User: The target is an Imm1 family immunity protein from Klenkia terrae.

Target sequence: MSTGTDVTMTWDGDGDRDPLSAPTTTDLTAAIERLDGARWSLVTVHRADGDLVVGGSAARGLIVYADLGPGRCWTALGTDRAGEDEVELVAGGQPGNYPSRVVLGLDAAVAAAAAFLTTGSLAPEIGWEEN

Starting minibinder: MSKTKKFFLKLLEALDFVEKNGYEKLPREYRIVAHFAKYKSKLYEKGFDIKKMDIEEAKKIVKEILRN

Structure prediction before any mutation:
Amino acid sequence: MSTGTDVTMTWDGDGDRDPLSAPTTTDLTAAIERLDGARWSLVTVHRADGDLVVGGSAARGLIVYADLGPGRCWTALGTDRAGEDEVELVAGGQPGNYPSRVVLGLDAAVAAAAAFLTTGSLAPEIGWEEN
Amino acid sequence: MSKTKKFFLKLLEALDFVEKNGYEKLPREYRIVAHFAKYKSKLYEKGFDIKKMDIEEAKKIVKEILRN
Repeated sequence: MSTGTDVTMTWDGDGDRDPLSAPTTTDLTAAIERLDGARWSLVTVHRADGDLVVGGSAARGLIVYADLGPGRCWTALGTDRAGEDEVELVAGGQPGNYPSRVVLGLDAAVAAAAAFLTTGSLAPEIGWEEN
Repeated sequence: MSKTKKFFLKLLEALDFVEKNGYEKLPREYRIVAHFAKYKSKLYEKGFDIKKMDIEEAKKIVKEILRN
């Protein structure tokens, strides 16, 4: 059974923060809520069996990407799974244009990240597209 | 050096790695960089995807961006 001691959380907004060992779901939620697409624009959950990143802005939209290994990479889908409208977001300090289908609201992004933190699995109630 | 230049240099490192070793061996850190590269404005309209495009073409695009 995975424990919190095998897991870390990092930020990529300015590159200065030490990893947080054994993050709780409260720690993760707070980190995602702080994403503003400027000072803070990426949070990564690191597990032995994969990484999940949340990027963007809690207010403007968030992207969630999970890397469970080569050929096992997934991007979370928002409620409009066919949406192609471009949304400008900054993730990991890098401006980009994201199709609206991969842009999540805060609650969905937190749910996806918390599920990964606790189980190492993709949240089953969320759509995922393979990358 | 700017954050954007650092991003593209790391992307070029990832492309060099793929050329020598294949995508399936690419370390996770580089796969994450490659994922976000798909959405960058200078790459997005070109359909940039390290998994699908000719590796020499991908390298040319990144090198040209770094020269300008």

Advisor: Every structure here, and every gain, loss or tie, is a computational estimate rather than a measurement.

User: What does R to D at position 28 of the binder do?

Advisor: It is predicted to weaken binding sharply. R28, in helix 2, lies against the target's G50 and forms salt bridges with D51 and D67. With aspartate there is no reliable pose, probably because the acids repel each other.

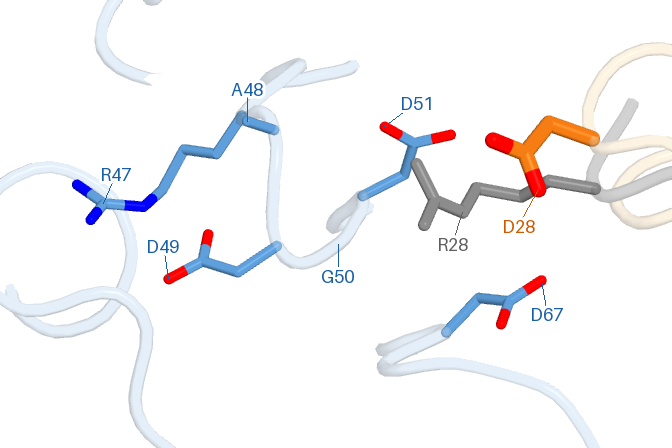
R to D at position 28 near target D51 and D67, with the old side chain gray, the new one orange and target residues blue. Throughout, dashed lines are the polar contacts of just the one model drawn; a bond that most other predictions lack is treated as absent in the text.

User: And Y to E at position 39?

Advisor: The calculation strongly disfavors it. Y39, in helix 2, rests on target N97, Y98 and P99 and makes a backbone hydrogen bond with N97. Glutamate keeps only the Y98 contact, suggesting that a flexible acid cannot replace the ring.

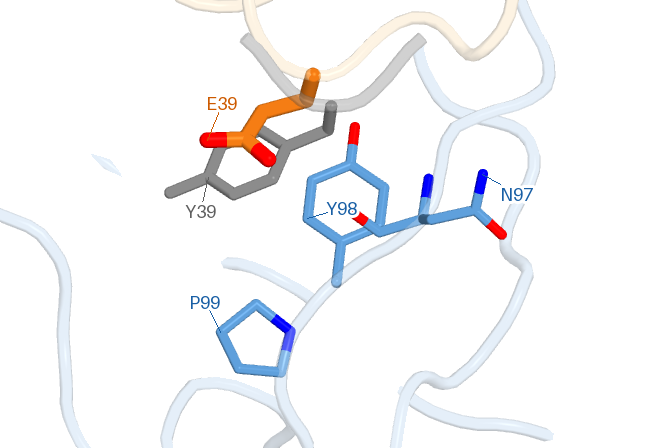
Y to E at position 39, with target N97, Y98 and P99.

User: What about K to I at position 52?

Advisor: This variant is superior by the score and becomes the running best. Neither side chain at this loop position touches the target consistently, so contacts do not explain the gain.

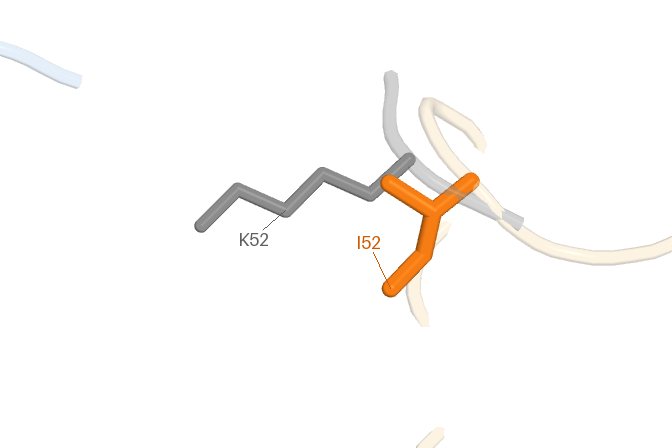
K to I at position 52, with no target residue near enough to draw.

User: How does H to Y at position 35 fare?

Advisor: It is predicted to strengthen binding and is carried forward. In helix 2, histidine touches target Y65, while tyrosine reaches I63 too. The binder's I32 gains target V53, although F36 loses V53 and I63. The larger ring plausibly covers this hydrophobic patch better.

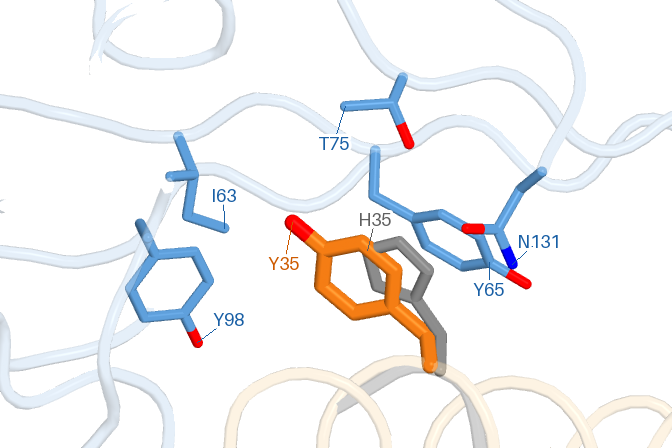
H to Y at position 35, with target I63, Y65 and Y98.

User: What about Y to F at position 39?

Advisor: It is inferior to the running best by the score. Phenylalanine keeps the backbone bond to target N97 and the packing on Y98 and P99, while the binder's Y35 slips off I63. The hydroxyl may matter, but no contact shows why.

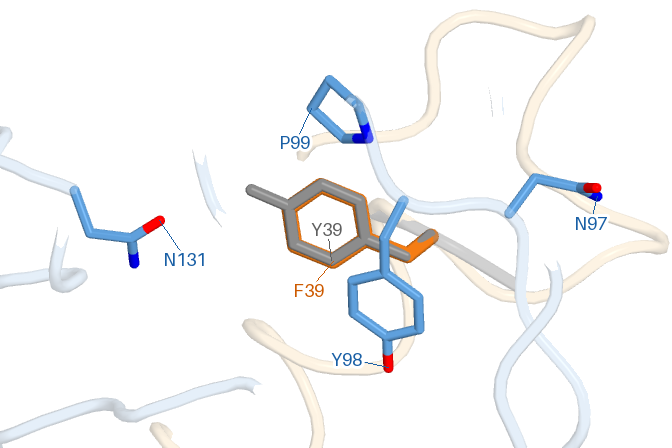
Y to F at position 39, with target N97, Y98 and P99.

User: And Y to Q at position 39?

Advisor: Predicted binding weakens greatly. Glutamine retains the backbone bond to target N97 and touches Y98, but loses P99. Even without a charge, a flexible chain seems a poor substitute for a ring.

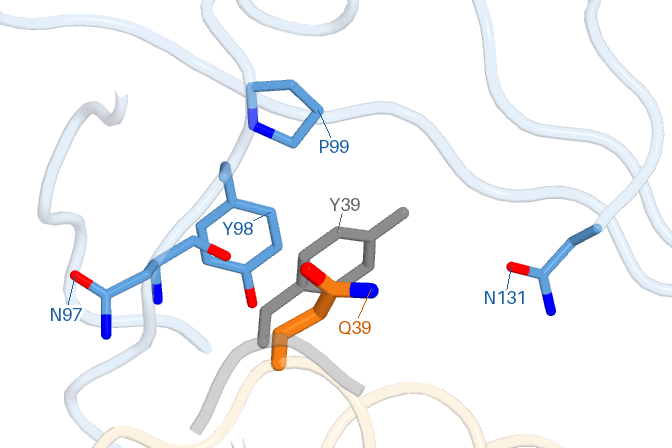
Y to Q at position 39, with target N97, Y98 and P99.

User: What happens with Y to V at position 35?

Advisor: The variant is far inferior by the score. Valine still meets target Y65 but no longer I63, and the binder's R28 loses its salt bridge with D67. Valine is probably too short for this patch.

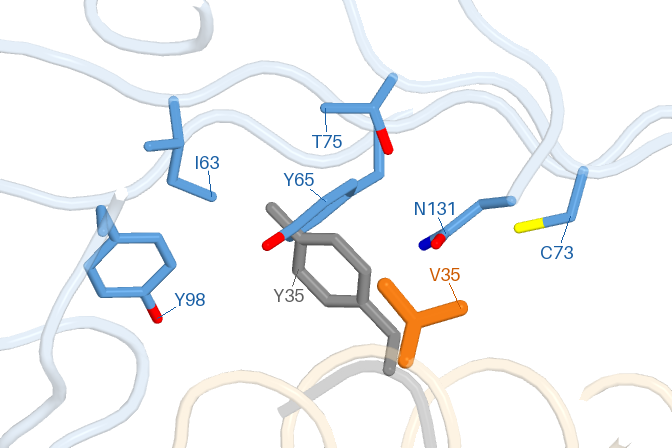
Y to V at position 35, with target I63, Y65 and Y98.

User: And K to R at position 3?

Advisor: The calculation is essentially indifferent, so K3 stays. This helix 1 position trades a backbone hydrogen bond to target Q94 for a salt bridge with D12 and a hydrogen bond to the G92 backbone, apparently an even exchange.

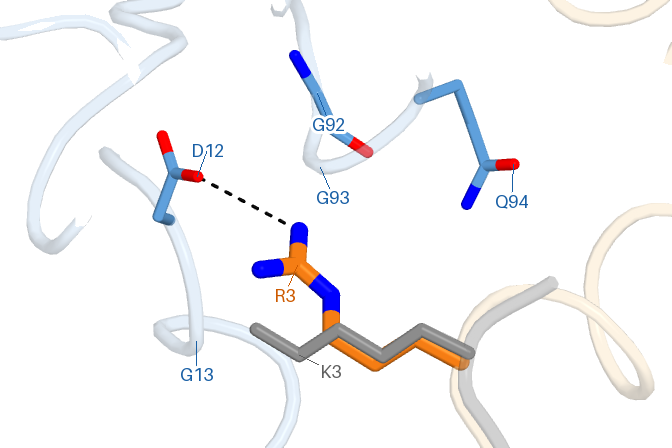
K to R at position 3, with target D12, G92 and Q94.

User: How about F to Q at position 36?

Advisor: It is disfavored by the calculation. F36, in helix 2, sits against target L42 and A91. Glutamine gives up that packing for a hydrogen bond to the A91 backbone, and the binder's R28 lets go of D67. A polar amide seems ill suited to this nonpolar spot.

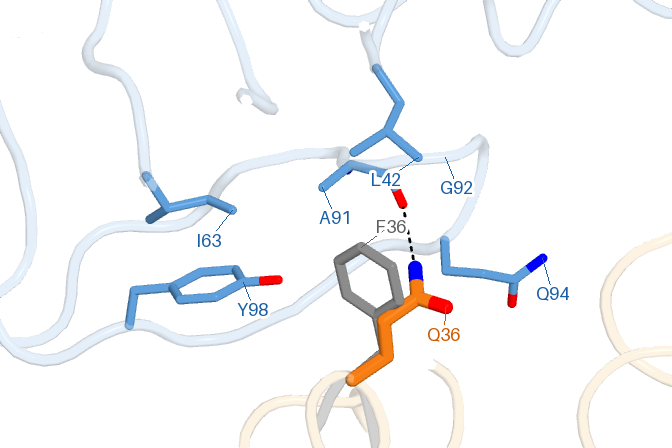
F to Q at position 36, with target L42, I63 and A91.

User: What does K to Q at position 40 do?

Advisor: The calculation favors it, making this the running best. Like lysine, glutamine in this loop touches and hydrogen-bonds to target Q94. The bond to the P95 backbone goes, but the binder's S41 forms one, while T4 bonds to Q94 and F36 meets G92. The shorter, neutral side chain may let its neighbors settle closer.

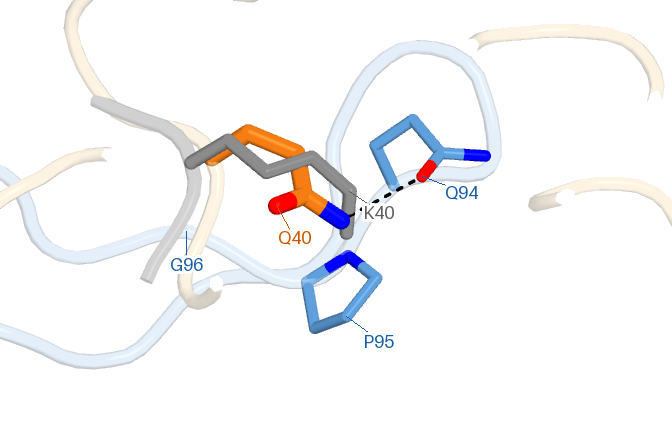
K to Q at position 40, with target Q94, P95 and G96.

User: And R to E at position 31?

Advisor: A large weakening of binding is predicted. R31, in helix 2, forms a salt bridge with target D67 and leans on P70. Glutamate only grazes Y65, D67 and C73, and the binder shifts, consistent with repulsion from D67.

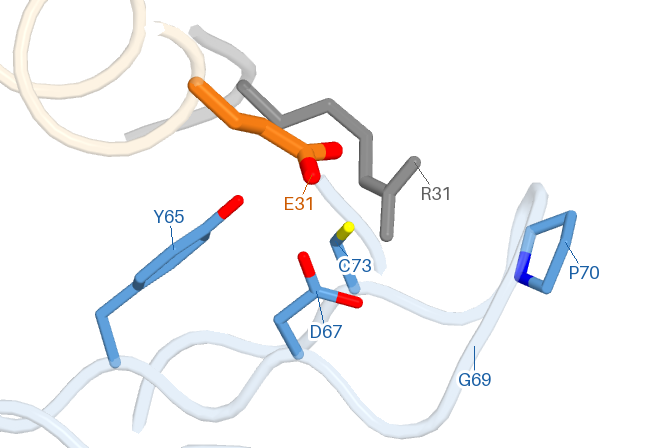
R to E at position 31, with target Y65, D67 and P70.

User: What about F to D at position 7?

Advisor: By the score, it is markedly inferior. F7, in helix 1, lies against target Q94. Aspartate keeps that contact and adds a hydrogen bond, but the binder's K3 loses Q94 and F36 loses G92. The new bond presumably cannot repay the loss of the ring.

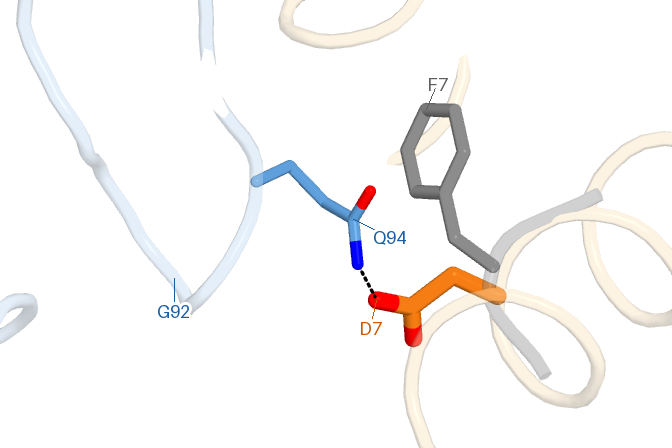
F to D at position 7, with target G92 and Q94.

User: How does R to Y at position 28 compare?

Advisor: It is about level by the score, and R28 stays. Tyrosine forms no salt bridges but still rests on target D51 and D67, while the binder's R31 and S41 gain contacts. Positive charge thus appears optional here, although aspartate is not tolerated.

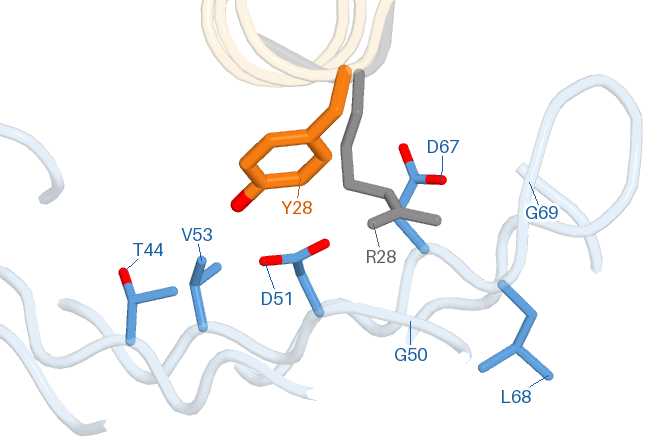
R to Y at position 28, with target G50, D51 and D67.

User: And Y to H at position 39?

Advisor: Predicted binding hardly changes, so Y39 is kept. Histidine loses target P99 but holds Y98 and the backbone bond to N97, adding another hydrogen bond to that backbone. Across the variants here, a ring with a polar group seems to fit best.

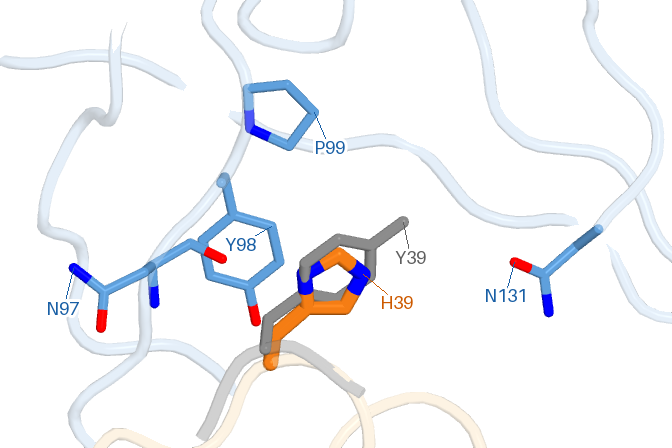
Y to H at position 39, with target N97, Y98 and P99.

User: What about T to R at position 4?

Advisor: It is neither favored nor disfavored, and T4 remains. Threonine, in helix 1, hydrogen-bonds to target Q94, which arginine merely brushes. That bond looks dispensable.

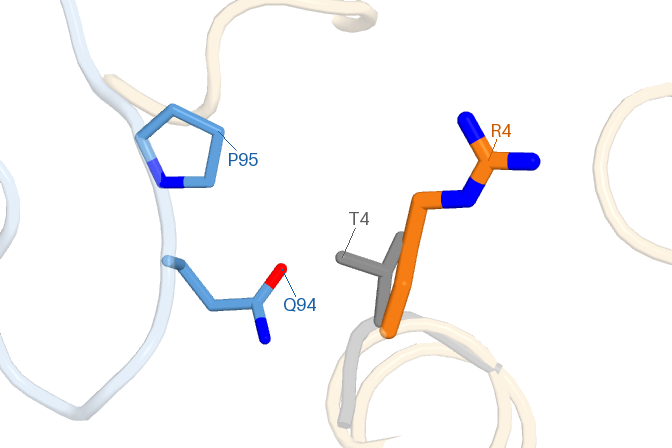
T to R at position 4, with target Q94 and P95.

User: And F to L at position 36?

Advisor: The score is about even, so F36 stays. Phenylalanine contacts target L42, I63, A91 and G92, whereas leucine only skims A91 and Y98. The contacts do not explain the tie, but given the glutamine result, nonpolar character may matter more than size.

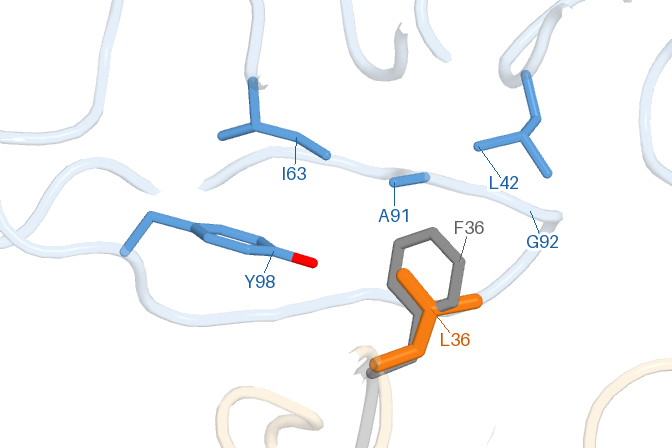
F to L at position 36, with target L42, I63, A91 and G92.

User: Which design is best overall?

Advisor: The one combining K to I at position 52, H to Y at position 35 and K to Q at position 40. It is far superior to the start by the score, with a confidently predicted interface.

Final sequence: MSKTKKFFLKLLEALDFVEKNGYEKLPREYRIVAYFAKYQSKLYEKGFDIKIMDIEEAKKIVKEILRN

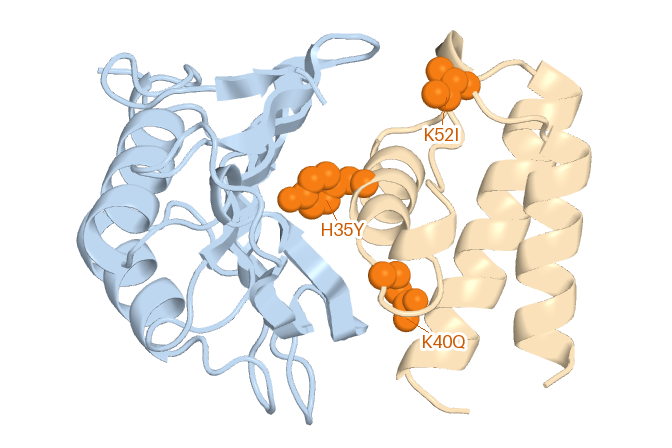
The whole final complex, target pale blue and binder pale orange, with side chains that differ from the start as orange spheres.

User: What does this target want from a binder?

Advisor: The predictions favor an interface carried mainly by helix 2. Facing the target's acidic D51 and D67, they favor arginine at binder position 31 and arginine or tyrosine at 28. Position 35 prefers a large ring over target I63 and Y65, position 36 a nonpolar side chain near A91, and position 39 tyrosine or histidine against N97 and Y98.

Around target Q94, they favor phenylalanine at binder position 7 and glutamine at 40, while 3 and 4 tolerate arginine. Isoleucine at 52 is favored without evident contact. The calculation disfavors acids at 7, 28, 31 and 39, valine at 35, glutamine at 36 or 39 and, less strongly than the other losses at 39, phenylalanine.